# Substitutions at the interface of a minibinder with a gamma-glutamylcyclotransferase family protein

The starting design was a helical minibinder of 90 residues, which lay with its third and fourth helices against a gamma-glutamylcyclotransferase family protein from an Acidobacteriota bacterium. All structures and outcomes described here were predicted by a structural model and remain unverified by experiment.

Target sequence: MNSEPDNSELRLSLVAGLTPLSVPACHSSLLFVYGTLRRGGERYSLLERLGAAYVGKGSVAGELYDLGAYPGALKSRSKSARVVGEVYHLPDTTQALRSLDEYEGVFDSSAASLYAREITQVTLENGERLDAWIYWLSRAPQRVRRIESGDYARR

Starting binder sequence: NKDREIRKQAKKNFKKVVKLMNKEQKKLLEKIAKDFIKEIKASSPSEYKKIFEKYYFELPILIRQVARNIFDAKDIRYIAIYYADVLLNQ

Helix 3 of the binder spanned much of the site. Its Phe52 and Tyr56 rested on the target helix bearing Leu10, its Phe57 and Ile61 met the target loop around Leu114, and its Arg64 paired with target Glu104. Helix 4 ran alongside target Arg11, Leu14, Val15 and Leu18, while binder Asp35 and Glu58 formed salt bridges with target Arg143. Each round introduced substitutions into the best design so far, termed the baseline, and was judged against it.

1. Swapping in Arg77Ala left the design a far stronger predicted binder. In helix 4, the arginine had touched target Leu18 and Ala112 and hydrogen-bonded to the Ala112 backbone; alanine kept only the Leu18 contact. Contacts also shifted elsewhere, with binder Lys49 reaching target Leu10 and binder Phe52 reaching target Leu14. A small nonpolar side chain may have let the helices settle better on this hydrophobic surface. The variant became the baseline.

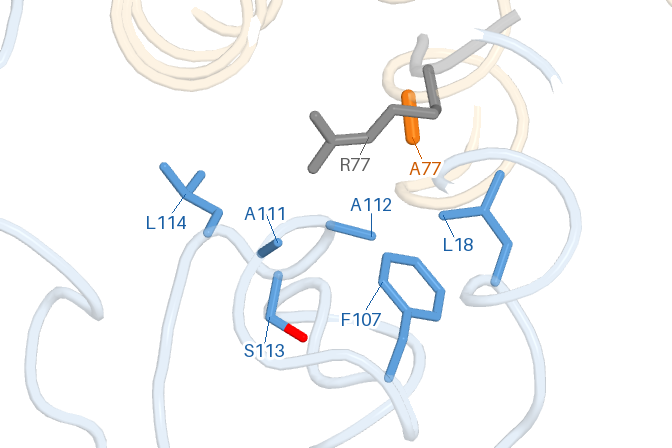
Arg77Ala near target Leu18, Phe107 and Ala112, with the old side chain in gray, the new one in orange and target residues in blue. In every panel, a dashed line is a polar contact in that particular model; only those that persist from model to model count as bonds in the text.

2. With Ala77Asn, the binder was predicted to grip the target far worse, and alanine was retained. Asparagine still touched target Leu18 and, like the earlier arginine, hydrogen-bonded to the backbone of target Ala112. Binder Tyr56 lost its own bond to that backbone, and binder Ile61 lost contact with target Leu67. Both larger, polar residues thus appeared to make a local hydrogen bond at the expense of the wider fit.

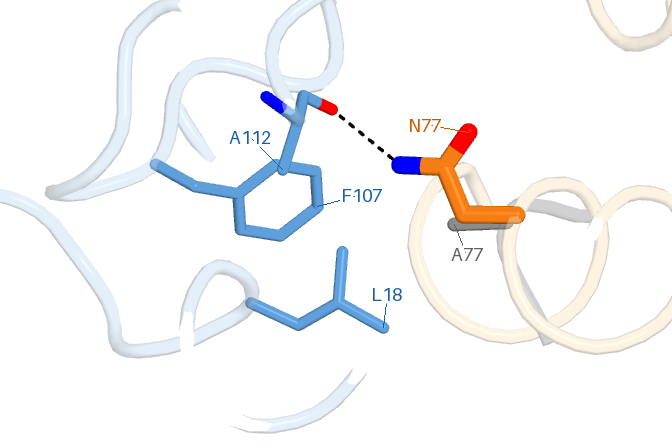
Ala77Asn beside target Leu18, Phe107 and Ala112.

3. Once Ala73Glu and Ile81Met were made, the binder was expected to grip far more loosely than the baseline, and both were discarded. In helix 4, Ala73 had only grazed the target stretch containing Glu102 and Glu104, while Ile81 had rested on target Arg11, Leu14 and Val15. The variant could not be placed on the target with confidence. Charge repulsion at position 73 and altered packing at 81 were both plausible causes, but could not be separated.

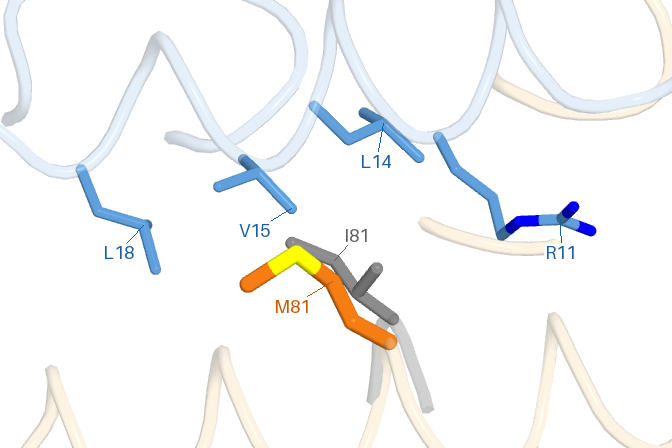
Ile81Met with target Arg11, Leu14, Val15 and Leu18.

4. Gln65Val was predicted to be neutral for binding relative to the baseline and was not adopted. Valine preserved the contact of this helix 3 position with target Gly68 but gave up the glutamine's hydrogen bond to the backbone of target Leu67. That bond seemed to add little, perhaps because water could satisfy the same groups.

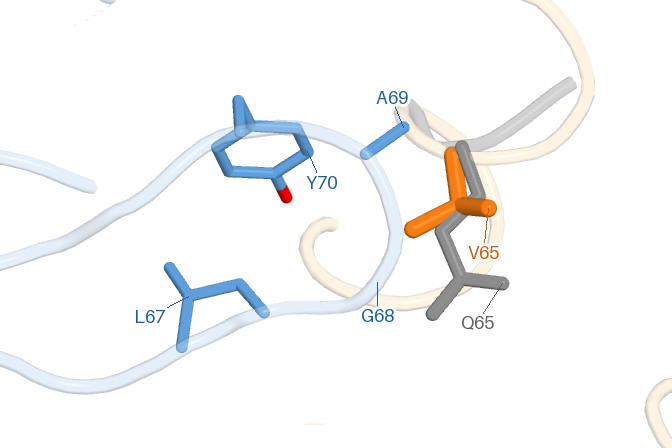
Gln65Val against the target loop from Leu67 to Tyr70.

5. Introducing Ala73Thr gave a far weaker binder in the model, so alanine stayed. It had sat at the fringe of target residues Glu102 to Gly105 and Phe107, and with threonine no reliable bound arrangement emerged. Because threonine is uncharged, its added bulk or its poorer suitability for a helix offered a likelier explanation than electrostatics.

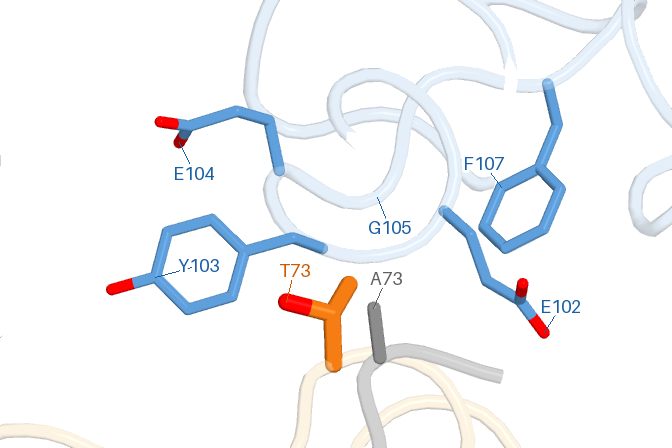
Ala73Thr near target Glu102, Tyr103, Glu104 and Phe107.

6. With Leu28Arg, the modelled grip was far worse, and the baseline stood. The leucine in helix 2 had lightly brushed target Arg143, whereas arginine found no lasting partner on the target. Binder Ile32 also parted from target Arg143, and binder Ile61 from target Leu67. Another positive charge near Arg143, where binder Lys31 already lay, may have repelled this part of the target.

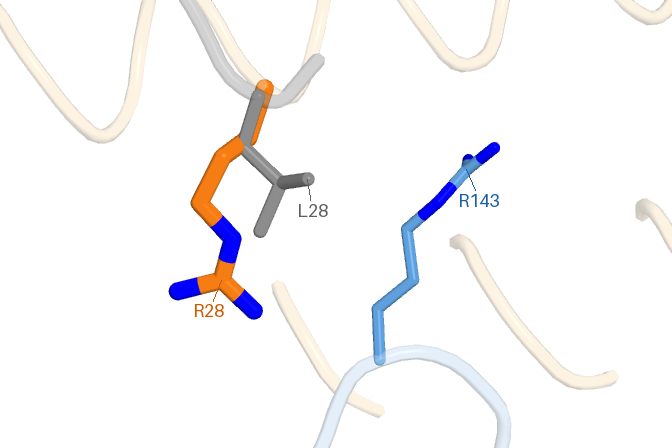
Leu28Arg and target Arg143.

7. Once Asp35His and Ile61Leu were made, the predicted hold was far looser than that of the baseline, and neither was kept. Histidine in helix 2 gave up the aspartate's salt bridge to target Arg143. In helix 3, leucine maintained the backbone hydrogen bond to target Tyr70 and the contact with target Leu114, but leaned on Tyr70 instead of target Leu67. The lost charge pair, the changed branching or both could have been responsible.

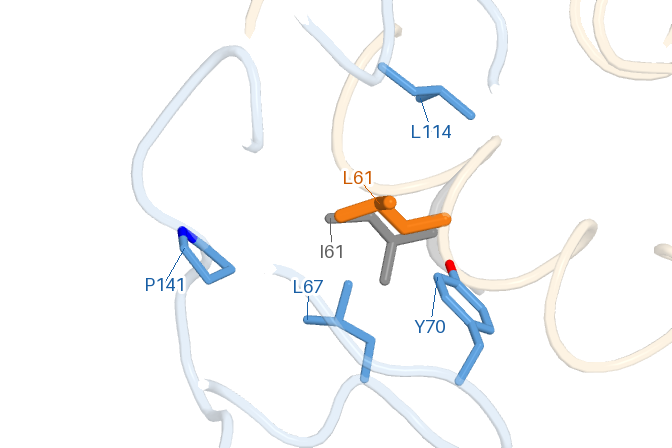
Ile61Leu among target Leu67, Tyr70, Leu114 and Pro141.

8. Tyr56Met with Glu58Lys was computed to be strongly detrimental to binding, and the pair was rejected. In helix 3, Tyr56 had lain against target Leu14 and Ala112 and bonded to the latter's backbone, while Glu58 had touched target Gln142 and paired with Arg143. The model gave no dependable placement for the variant. Removing an aromatic ring and reversing a charge beside an arginine were each credible causes.

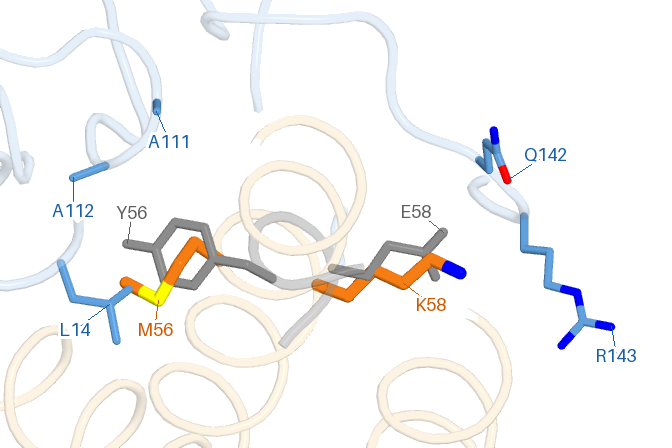
Tyr56Met and Glu58Lys with target Leu14, Ala112, Gln142 and Arg143.

9. Swapping in Arg64Leu left a far weaker predicted binder, which was set aside. The arginine had extended from helix 3 along target Tyr70 to form a salt bridge with target Glu104. Leucine offered neither that reach nor the charge, which may explain why no convincing complex was obtained.

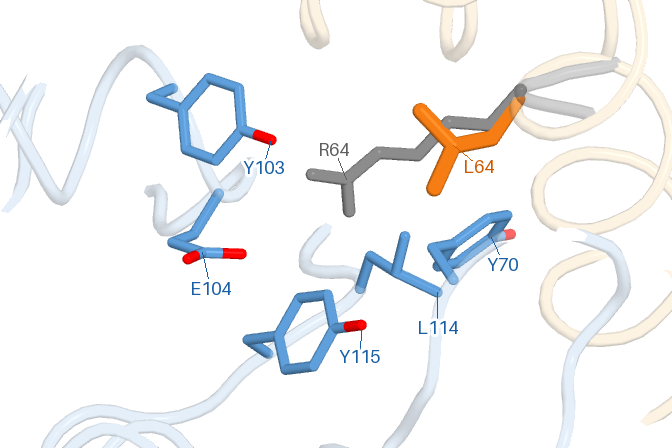
Arg64Leu, with the variant laid onto the earlier design's pose, near target Tyr70, Glu104 and Leu114.

10. With Asp3Val, the binder was expected to grip about as well as before, and the baseline was unchanged. The aspartate in helix 1 had paired with target Arg11 and touched target Leu12; valine merely skimmed target Val15. Binder Ile32 lost target Arg143, and binder Tyr56 lost its contact with target Leu14 and its bond to target Ala112. This suggested that the similar losses in rounds 2 and 6 did not alone explain those outcomes.

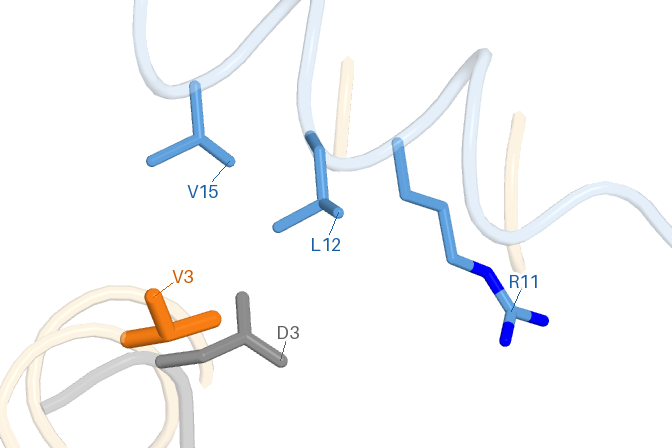
Asp3Val near target Arg11, Leu12 and Val15.

11. Once Lys50Glu was made, the binder was predicted to grip more tightly than the baseline. The lysine in helix 3 had made no persistent contact with the target, whereas glutamate formed a salt bridge with target Arg139. With no other contacts changing, the new charge pair was the most likely source of the gain. The substitution was carried forward.

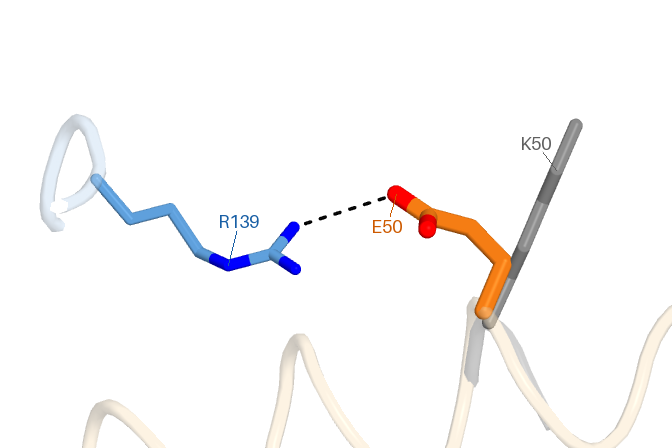
Lys50Glu and target Arg139.

12. Glu58Gln was modelled as strongly detrimental relative to the new baseline, so glutamate remained. In that baseline it had contacted target Pro141 and Gln142 and hydrogen-bonded to the Gln142 backbone; the variant had no well-defined position on the target. Glutamine is similar in size, which pointed to a need for negative charge near target Arg143, although the salt bridge seen earlier was absent from this baseline.

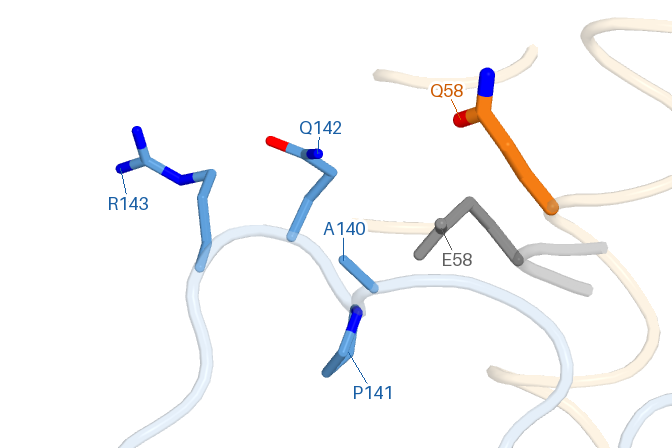
Glu58Gln beside target Pro141, Gln142 and Arg143.

13. Swapping in Leu28Ala and Pro60Leu produced a stronger predicted binder, which became the baseline. Alanine gave up the contact of Leu28 with target Arg143, while binder Asp35 and Glu58 gained packing against that arginine and Glu58 recovered its salt bridge. In helix 3, Pro60 had scarcely reached target Tyr70, whereas leucine rested on target Leu114. Added hydrophobic contact, a more regular helix and extra room for Arg143 could each have helped, but neither substitution was tested alone.

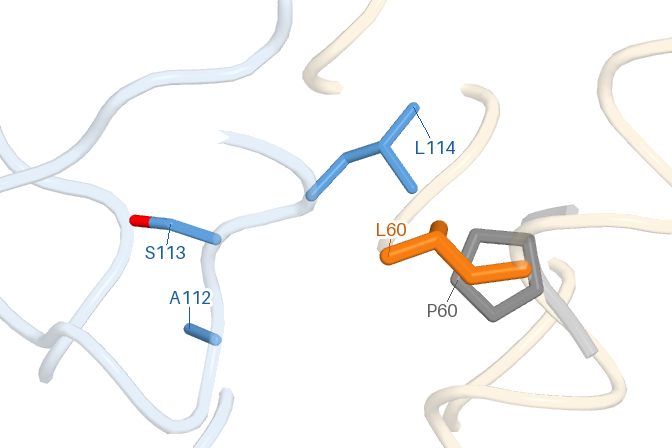
Pro60Leu near target Ala112, Ser113 and Leu114.

14. With Asp3Tyr, the computed grip was about the same, and tyrosine was not retained. It replaced the salt bridge to target Arg11 with packing against target Arg11, Leu12 and Val15, and binder Arg7 no longer lay close to the like-charged Arg11. These changes may have offset one another, or this part of helix 1 may have contributed little.

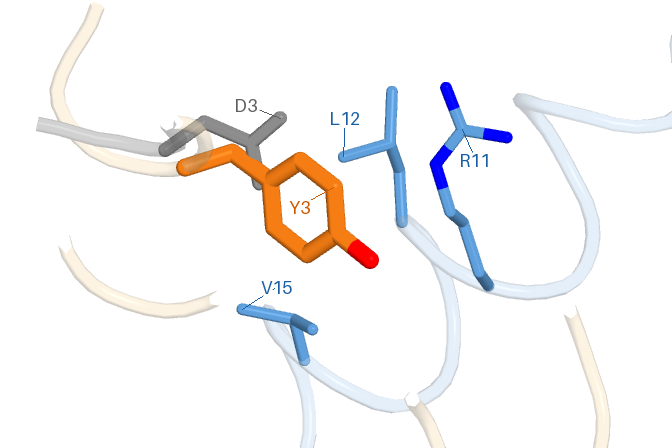
Asp3Tyr with target Arg11, Leu12 and Val15.

15. Once Asp85Val was made, the binder was expected to hold about as tightly as the baseline, which was kept. Valine in helix 4 still lay against target Arg11 but could not reproduce the aspartate's salt bridge. As at binder position 3, an individual charge pair with Arg11 appeared dispensable.

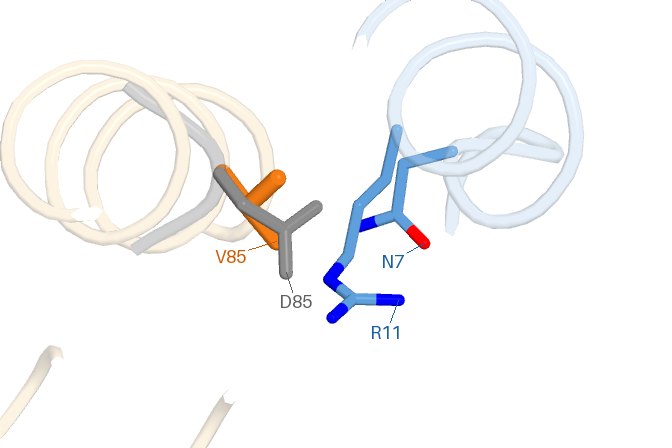
Asp85Val near target Asn7 and Arg11.

16. Lys54Glu with Gln65Asp was predicted to be neutral for binding, and the pair was not carried forward. In helix 3, Lys54 had rested on target Gln142, whereas glutamate only grazed target Arg139 and Gln142, forming no salt bridge like that of binder Glu50. Aspartate at 65 stayed against target Gly68 and hydrogen-bonded to the backbone of target Ala69 instead of Leu67. Both positions seemed tolerant, although opposing effects could not be excluded.

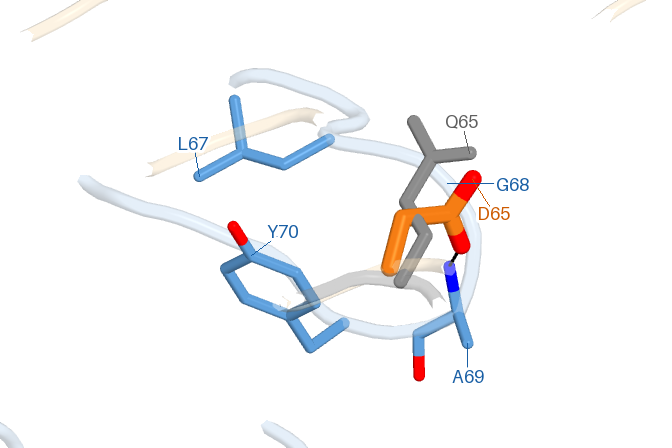
Gln65Asp beside target Leu67, Gly68, Ala69 and Tyr70.

17. Introducing Lys74Arg left an equally good binder in the model, and lysine stayed. Both side chains reached from helix 4 to target Leu18 and Phe107, but only lysine hydrogen-bonded to the Leu18 backbone. The packing shared by these long, basic residues was apparently sufficient.

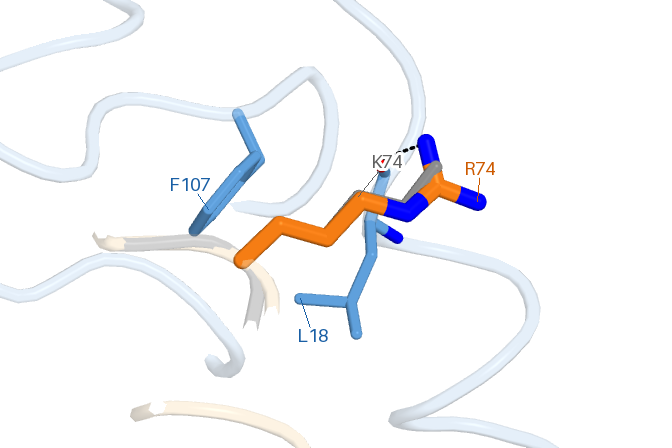
Lys74Arg with target Leu18 and Phe107.

18. With Asp3Asn, the binder was predicted to grip about the same, leaving the baseline in place. Asparagine touched target Leu12 and gave up the salt bridge to target Arg11. Acidic, amide, branched and aromatic residues had now fared alike at this position, implying that it contributed little.

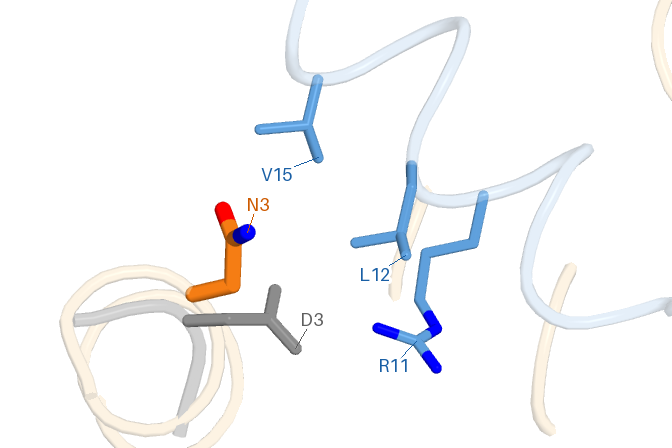
Asp3Asn near target Arg11, Leu12 and Val15.

The best design overall was that of round 13, which carried Leu28Ala, Lys50Glu, Pro60Leu and Arg77Ala. It was predicted to bind far better than the starting design, and its interface was modelled with confidence.

Final binder sequence: NKDREIRKQAKKNFKKVVKLMNKEQKKALEKIAKDFIKEIKASSPSEYKEIFEKYYFELLILIRQVARNIFDAKDIAYIAIYYADVLLNQ

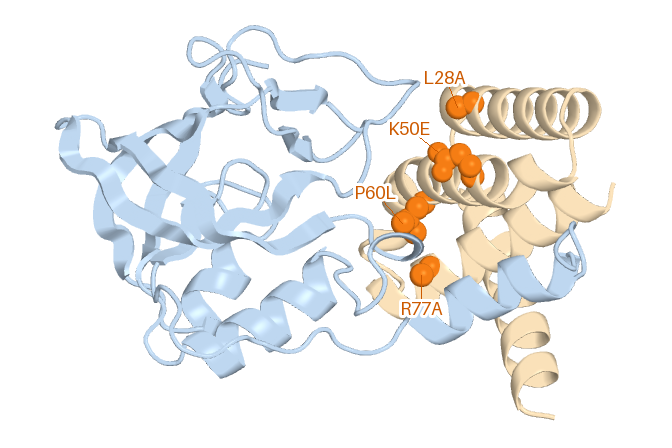
The whole final complex, with the target in pale blue, the binder in pale orange and the side chains that differ from the start as orange spheres.

Taken together, the predictions favored an interface carried by helices 3 and 4, with charges matched to the target. The preferred binder had glutamate at 50 facing target Arg139, glutamate at 58 near target Gln142 and Arg143, and arginine at 64 reaching target Glu104. Aspartate at 35 also paired with target Arg143, although it was never varied alone. Nonpolar contact came from binder Phe52, Tyr56, Tyr78 and Ile81 along the target stretch from Leu10 to Leu18, and from binder Phe57, Leu60 and Ile61 around target Leu114 and Leu67. Alanine was favored at 73 and 77, and alanine at 28 in combination with leucine at 60.

The predictions argued against larger, polar residues at binder positions 73 and 77, arginine at 28, and loss of the charge at 58 or 64. Positions 3, 65, 74 and 85 accepted the replacements tried, as did 54 within a pair, so a hydrogen bond or salt bridge in the model was not by itself a sign that a position mattered for predicted binding.